Engineer: This site mixes exposed hydrophobic side chains, strand backbone and charged groups, so a binder has to cover the greasy parts without stranding polar atoms away from water. The target is an allophanate hydrolase C-terminal domain-containing protein from Micromonospora, and the binder is a 78-residue minibinder.

Target sequence: MTGSAQVLVAVVGRHLAGESRNAELTERGATLAGAARTAPRYRLYRLATADGAGLPGLVRVADTDPDGHPIEVELWRLPVAAVGELLTGVPAPLSLGWVRLHDGRDVLGFLCEAYAAVSGAEDISAAGGWRAYRRAAAQRS

Starting binder: MNLPKENREKKKEILSFMLGVDPENPLSDKDLETLINFFLSSGMMSQLIDKMKEYKKYYDEEGQKLIQEIIDYLEKMQ

Here is the predicted structure of the unmutated complex.
Amino acid sequence: MTGSAQVLVAVVGRHLAGESRNAELTERGATLAGAARTAPRYRLYRLATADGAGLPGLVRVADTDPDGHPIEVELWRLPVAAVGELLTGVPAPLSLGWVRLHDGRDVLGFLCEAYAAVSGAEDISAAGGWRAYRRAAAQRS
Amino acid sequence: MNLPKENREKKKEILSFMLGVDPENPLSDKDLETLINFFLSSGMMSQLIDKMKEYKKYYDEEGQKLIQEIIDYLEKMQ
């Protein structure tokens, strides 16, 4: 057997390169595959956190929803052996699921339950991604 | 926990696509077992099965048969 199989994982927030949880990927042998966008069937919300920093929640919306957006993500190659260590126990309201990319591929990624998004979360879909949102927010303060 | 032997390599190719496995590294039987155990323990097996049922429609008759055989196998393991 040569190399181990790799699965693609889409990340949107704290696992992005340069963000606070990216080391969880790199310490487990993951490598950056590149930037990508989801299909235009998602909304992105800022979920409140106790420290006020916020956490992005990616929500798939119905194909009939006129306000679905493409959302910027990063794709990471994760060795199959590491899948259980990284992806087990995703805390509510986040969940692991299939993310449809703009090019039609489905990859594993972190999604957000719709109920958490509607309970006061700011819809930040128009920013197009978590980095873009944070950059715009920093300019306003 | 192996796929049935008949047409196993073709079934692994279908599963690699469905699982988002990077085509540079073919899915070995050991890696498949690891992923199946992950989907069982994480509670994602139902989502995988639902995805396969959705995508089955886009395959020809032979592919649909192979996909159904995979679905039957995964359902028995739940």
């Amino acid at each position: 057997m040569t190399g181990s199989a790799q699965v693609l994982v889409a990340v949107v927030g704290r696992h992005l390169a340069g963000e606070s949880r990216n080391a969880e990927l790199t310490e487990r042998g993951a490598t950056l595959a590149g930037a990508a966008r989801t299909a235009p069937r998602y909304r992105l919300y800022r979920l409140a956190t106790a420290d006020g920093a916020g956490l992005p929640g990616l929500v798939r919306v119905a194909d009939t929803d006129p306000d679905g957006h493409p959302i910027e993500v990063e794709l990471w190659r994760l060795p199959v052996a590491a899948v259980g260590e990284l992806l087990t126990g995703v805390p509510a309201p986040l969940s692991l699921g299939w993310v449809r990319l703009h090019d039609g591929r489905d990859v594993l990624g972190f999604l957000c339950e719709a109920y958490a998004a509607v309970s006061g979360a700011e819809d930040i879909s128009a920013a197009g991604g978590w980095r873009a949102y944070r950059r715009a927010a920093a300019q306003r303060s | 926990m192996n796929l049935p032997k008949e047409n196993r390599e073709k079934k692994k190719e279908i599963l690699s696509f469905m699982l988002g496995v990077d085509p540079e590294n073919p899915l070995s039987d050991k890696d498949l077992e690891t992923l199946i155990n992950f989907f069982l323990s994480s509670g994602m097996m139902s989502q995988l099965i639902d995805k396969m049922k959705e995508y089955k429609k886009y395959y020809d008759e032979e592919g649909q048969k192979l996909i159904q055989e995979i679905i039957d196998y995964l359902e028995k393991m739940q």

Analyst: Every structure and outcome here is computed, and no affinity is measured. At the start, binder helix 2 lays L35, F38 and F39 against a hydrophobic patch that includes target V80, V83, L87, L96 and W98. Helix 3 adds M44, K51 and Y55, while the loop after helix 1 meets the target strand at Q6 and L8.

Engineer: Does M18I, in binder helix 1, weaken or strengthen the association?

Analyst: Neither, by prediction. Methionine only grazes target W98, and isoleucine only grazes W98 and D106. Binder L19, M44 and Q47 gain contact with W98, to no clear benefit. The starting sequence remains the working design.

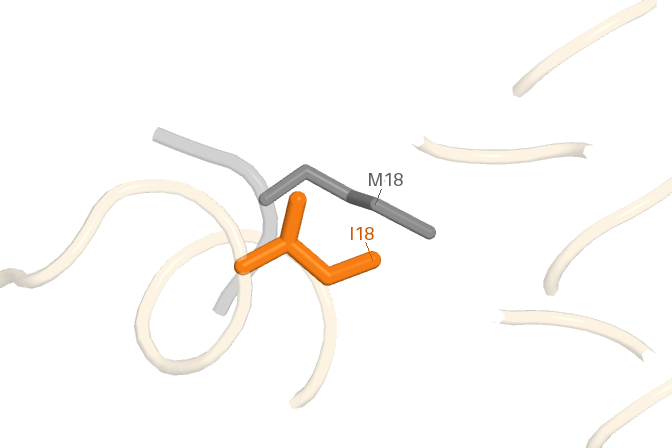
Binder change M18I, with no target residue near enough to draw; close-ups show old side chains in gray, new ones in orange and target residues in blue. Throughout, dashed lines are the polar contacts of just the one model drawn; the description keeps to bonds found in a majority of the models.

Engineer: Does L19Q+K30L+F38M+Q47N hurt or help binding?

Analyst: It hurts predicted binding, so it is dropped. The binder adopts a different pose, in which none of the four new residues holds a steady contact. Binder L19 and Q47 start with only faint contacts and K30 with no steady one, whereas F38 sits against target V83, G84, L87 and L96. Losing that ring is a plausible cause, but the changes come together.

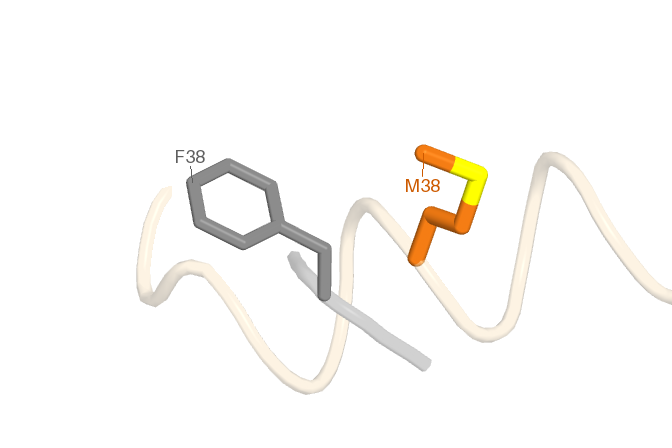
F38M, with the old binder laid onto the new pose and no target residue near enough to draw.

Engineer: Is M44K, in helix 3, enhancing, neutral or detrimental?

Analyst: Strongly detrimental in the prediction, and it is not kept. Methionine lies against target L96, G97 and L108, while the lysine variant has no reliable placement on the target. Both side chains are long and flexible, but lysine ends in a charge that is probably costly to bury on this nonpolar surface.

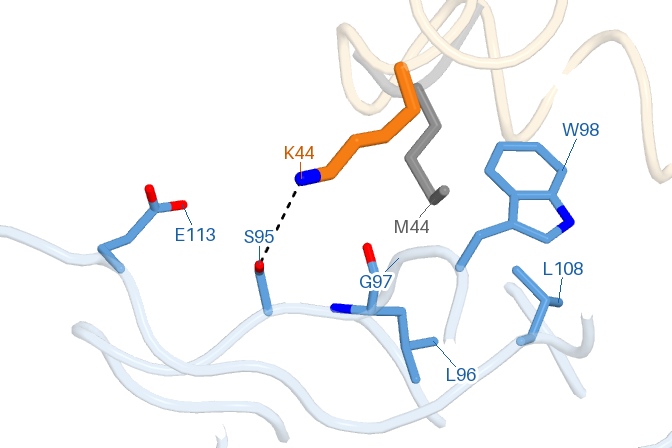
M44K beside target S95, L96, G97, W98, L108 and E113.

Engineer: How would you classify L19I+K30E+F39R+M44E?

Analyst: As sharply affinity-reducing by prediction, so it is set aside. No dependable pose emerges. The changes put charges in place of binder F39, which covers target W98 and L108, and of neighbouring M44. That fits a hydrophobic patch that resists burying charge, though no single change can take the blame.

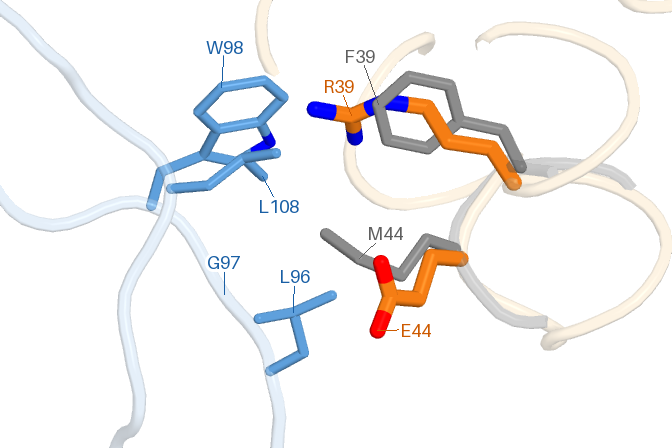
M44E and F39R laid onto the earlier pose, near target L96, G97, W98 and L108.

Engineer: Would D22N+T34A+L48E+Y55F be a step backward?

Analyst: Yes, predicted binding worsens greatly, and the working design stands. Asparagine cannot reproduce the salt bridge from binder D22 to target R77, and phenylalanine lacks the hydroxyl that Y55 offers target R100 and D106. T34A trims a side chain on target V80, and L48E puts a charge near target W98. With no trustworthy pose, these possible costs cannot be separated.

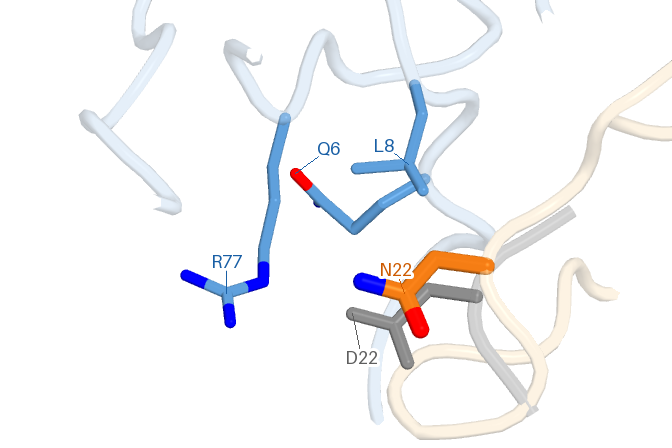
D22N laid onto the earlier pose, near target Q6, L8 and R77.

Engineer: Does F38Y, in helix 2, strengthen or weaken the association?

Analyst: It weakens it greatly in the model and is discarded. Tyrosine still touches target V83 and G84, but it leaves L87 and L96, instead contacting A81 and hydrogen-bonding to its backbone. Binder D22 also loses its packing with target Q6, and binder K51 with target W98. The hydroxyl seems to draw the ring out of its hydrophobic seat, and the new bond does not compensate.

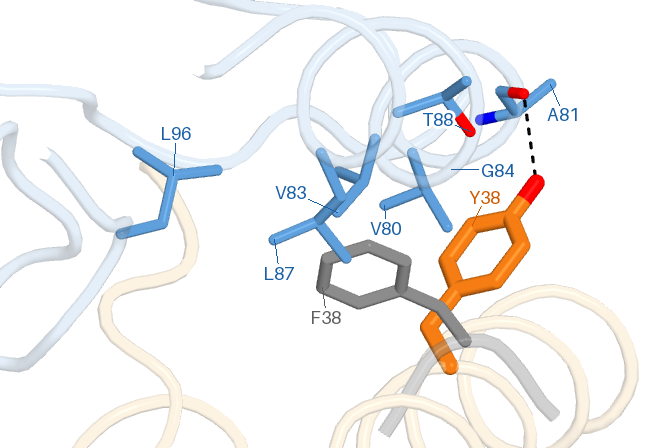
F38Y among target V80, A81, V83, G84, L87, T88 and L96.

Engineer: Does F17I, in helix 1, help or hurt?

Analyst: Neither, as modelled, so it is not adopted. Neither side chain makes lasting contact with the target, which may explain the tolerance. Binder M44 picks up target W98 without a noticeable gain.

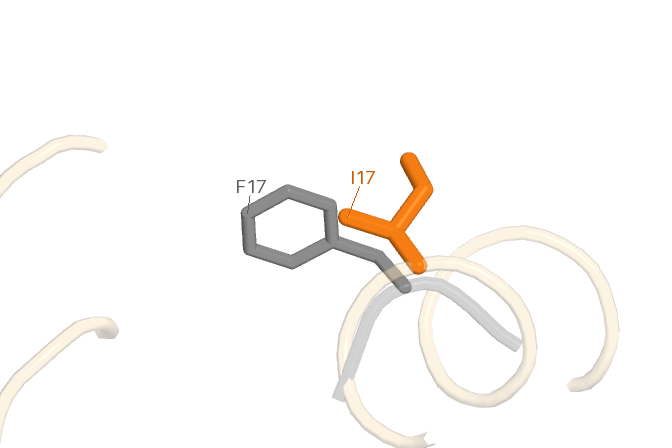
F17I, with no target residue near enough to draw.

Engineer: What is the effect of F38M alone on affinity?

Analyst: Detrimental by prediction, so phenylalanine stays. Methionine keeps target V83 and G84 but gives up L87 and L96, the same pair that tyrosine loses. Binder L19 gains target W98, yet the backbone hydrogen bonds from binder G20 and D22 to target L8 and Q6 disappear. Hydrophobicity alone looks insufficient here, and the shape of a plain aromatic ring probably matters.

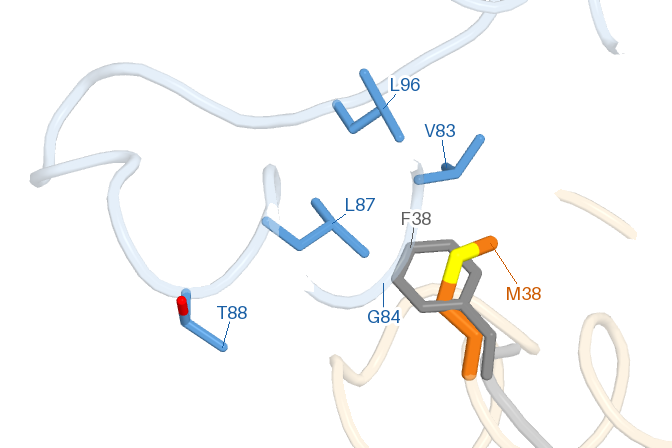
F38M beside target V83, G84, L87, T88 and L96.

Engineer: Is L19H, at the end of helix 1, affinity-enhancing, affinity-reducing or neutral?

Analyst: Affinity-reducing in the prediction, and it is not carried forward. Histidine actually sits more fully against target V7 and W98 than leucine does. However, binder G20 and D22 again lose their backbone bonds to the target strand, and binder K51 approaches the like-charged target R100. The more polar ring may gain local contact at the loop's expense.

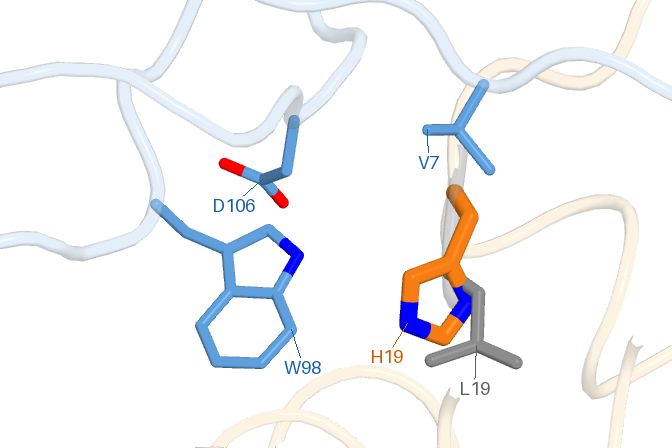
L19H near target V7, W98 and D106.

Engineer: Would G20Q, in the adjoining loop, set the binder back?

Analyst: No, it is a predicted step forward and becomes the working design. Glycine offers only a backbone hydrogen bond to target L8. Glutamine gives that up but lays a side chain against target L8 and R105, while binder L19 gains target W98 and binder N25 gains target G3. Covering more surface may outweigh the costs, which include binder D22, D31 and F38 losing contacts with target Q6, A5 and G84, respectively.

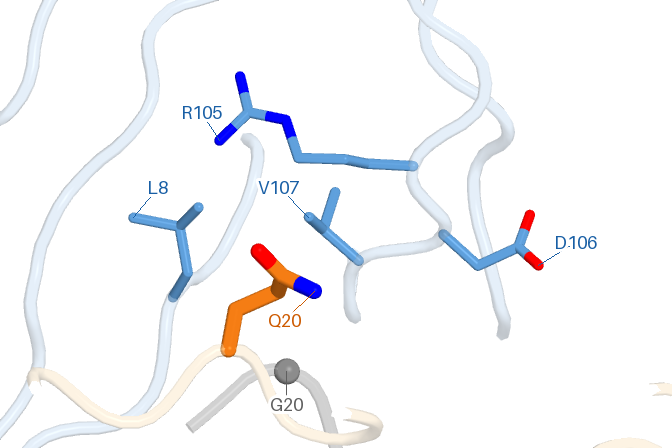
G20Q beside target L8, R105, D106 and V107.

Engineer: From there, does Q20L weaken or strengthen the association?

Analyst: It does neither in the model, so glutamine stays. Leucine rests on the same target residues, L8 and R105, with small rearrangements elsewhere. This suggests that the benefit at position 20 comes from a side chain covering that surface, with no special need for the amide.

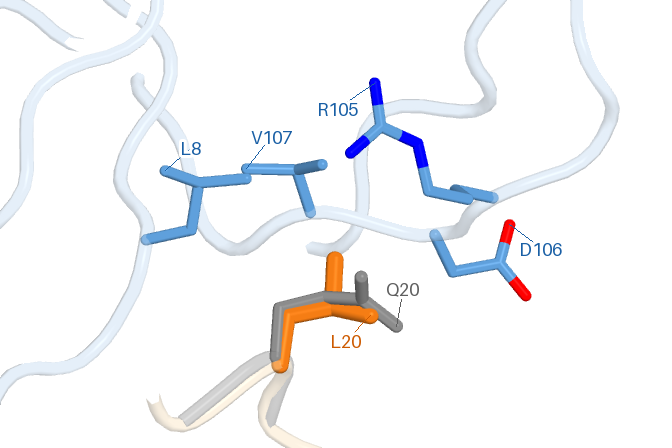
Q20L beside target L8, R105, D106 and V107.

Engineer: Does D22E+S46P+K57P+I67A hurt or help?

Analyst: It helps predicted binding, and all four changes enter the working design. In the G20Q design, binder D22 only brushes target Q6. Glutamate, one carbon longer, restores the salt bridge to target R77, although binder Q20 loses target R105. Positions 46 and 57 in helix 3 and 67 in helix 4 have no stable target contact before or after. The bridge is the most visible explanation, but those changes could act through the binder's shape.

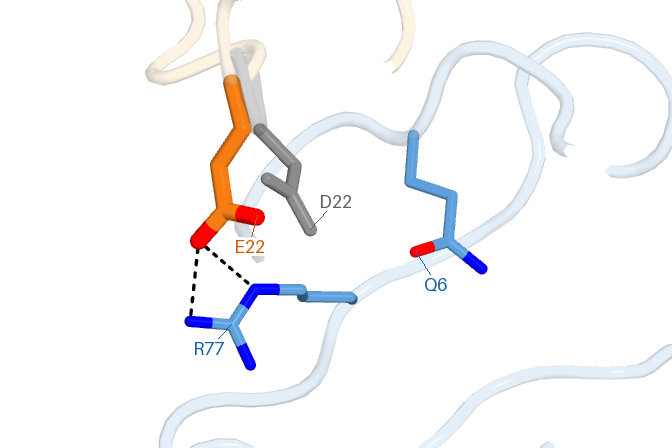
D22E near target Q6 and R77.

Engineer: Is V21L, in the same loop, enhancing, neutral or detrimental?

Analyst: Severely detrimental by prediction, so valine is retained. Both side chains touch target V7, but with leucine the neighbours let go. Binder L19 loses V7 and the backbone hydrogen bond it now makes to target L8, and binder Q20 loses L8 too. New hydrogen bonds from binder D31 to target S4 and A5 do not make up for it. The larger side chain may push the loop off the strand.

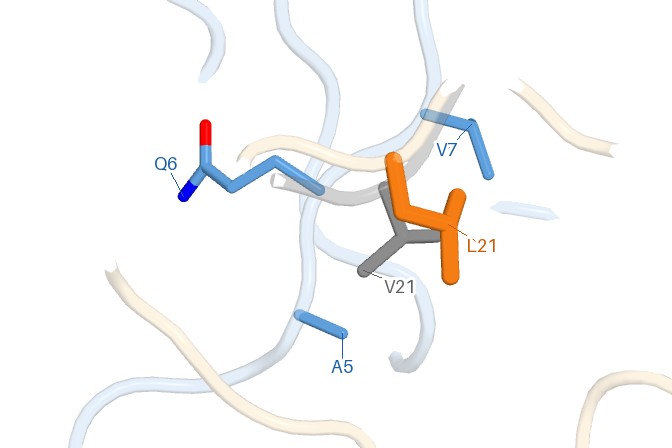
V21L beside target A5, Q6 and V7.

Engineer: How would you classify T34D, in helix 2?

Analyst: As neutral for predicted affinity, and it is not taken up. Threonine leans on target V80, while aspartate hardly reaches it. That contact appears dispensable, perhaps because it lies at the rim, where a charge can stay in water.

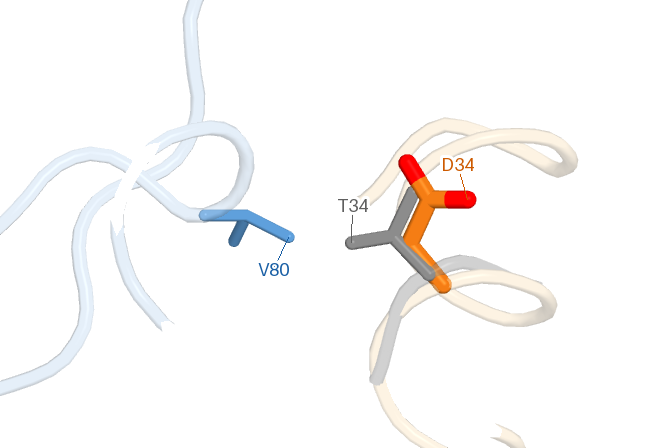
T34D next to target V80.

Engineer: Would L27D, in the loop before helix 2, be a step backward?

Analyst: Yes, a large one in the prediction, and it is rejected. Leucine only skims target A5 and V80, yet the aspartate variant has no convincing pose. Such light contacts do not explain the loss. Leucine may support the loop's own structure, or a charge may be poorly tolerated there.

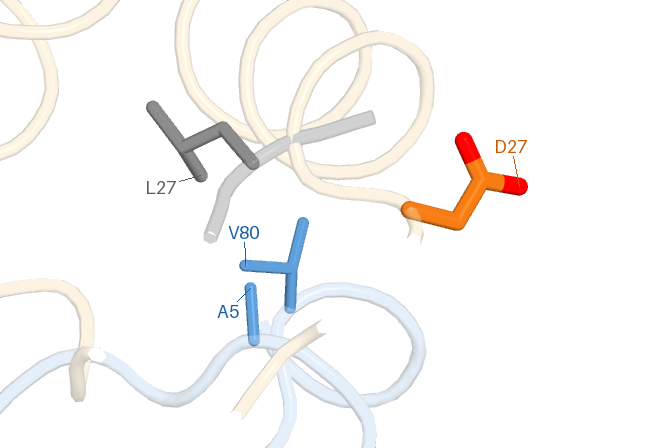
L27D laid onto the earlier pose, near target A5 and V80.

Engineer: Does Q20D+E22D+N25L+Y55K weaken or strengthen the association?

Analyst: It weakens it greatly, as computed, and the working design is unchanged. Binder D20 keeps target L8 and gains a salt bridge to R105, and binder K55 replaces tyrosine's packing and hydrogen bond at target D106 with another. But binder D22 loses target R77, binder L25 keeps target G3 without S4, and binder L19 loses target V7 and its backbone bond to L8. The new ion pairs do not rescue the design, though the responsible change is unresolved.

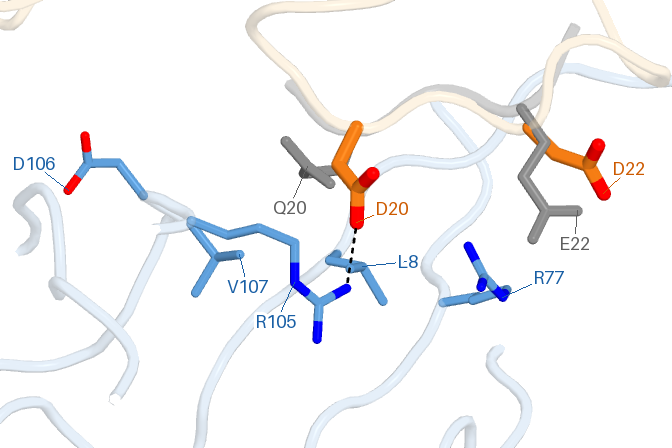
Q20D and E22D near target L8, R77, R105, D106 and V107.

Engineer: Which design is best overall?

Analyst: The one carrying G20Q+D22E+S46P+K57P+I67A. It is predicted to bind far better than the start, and its interface is modelled with confidence.

Final binder: MNLPKENREKKKEILSFMLQVEPENPLSDKDLETLINFFLSSGMMPQLIDKMKEYKPYYDEEGQKLAQEIIDYLEKMQ

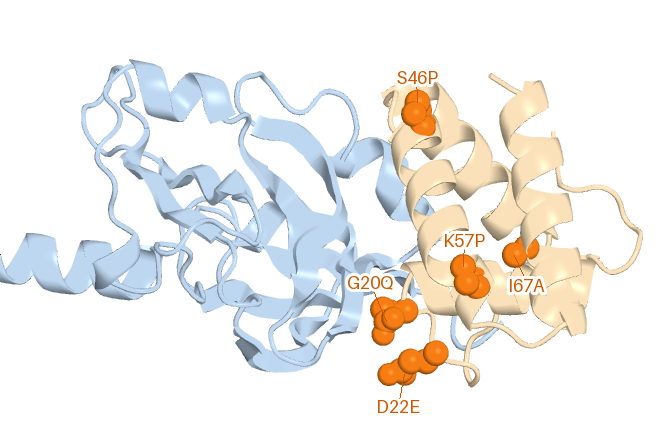
The final complex, with the target in pale blue, the binder in pale orange and side chains that differ from the start as orange spheres.

Engineer: So what does this target want from a binder?

Analyst: The predictions favor a hydrophobic centre, with phenylalanine at binder position 38 against target V83, L87 and L96, and methionine at 44 against target L96 and L108. Along the target strand, they favor leucine at binder 19 with its backbone bonded to target L8, glutamine or leucine at 20, and a compact valine at 21 against target V7.

Around that centre, the best model pairs binder E22 with target R77, binder E54 with target R100, and binder K51 and Y55 with target D106, though none is tested alone. Binder positions 17, 18 and 34 tolerate the replacements tried.

The predictions disfavor charge at binder 44 or 27, tyrosine or methionine at 38, histidine at 19 and extra bulk at 21. An added hydrogen bond or salt bridge seems a poor trade when it comes with the loss of central packing or the loop's hold on the strand.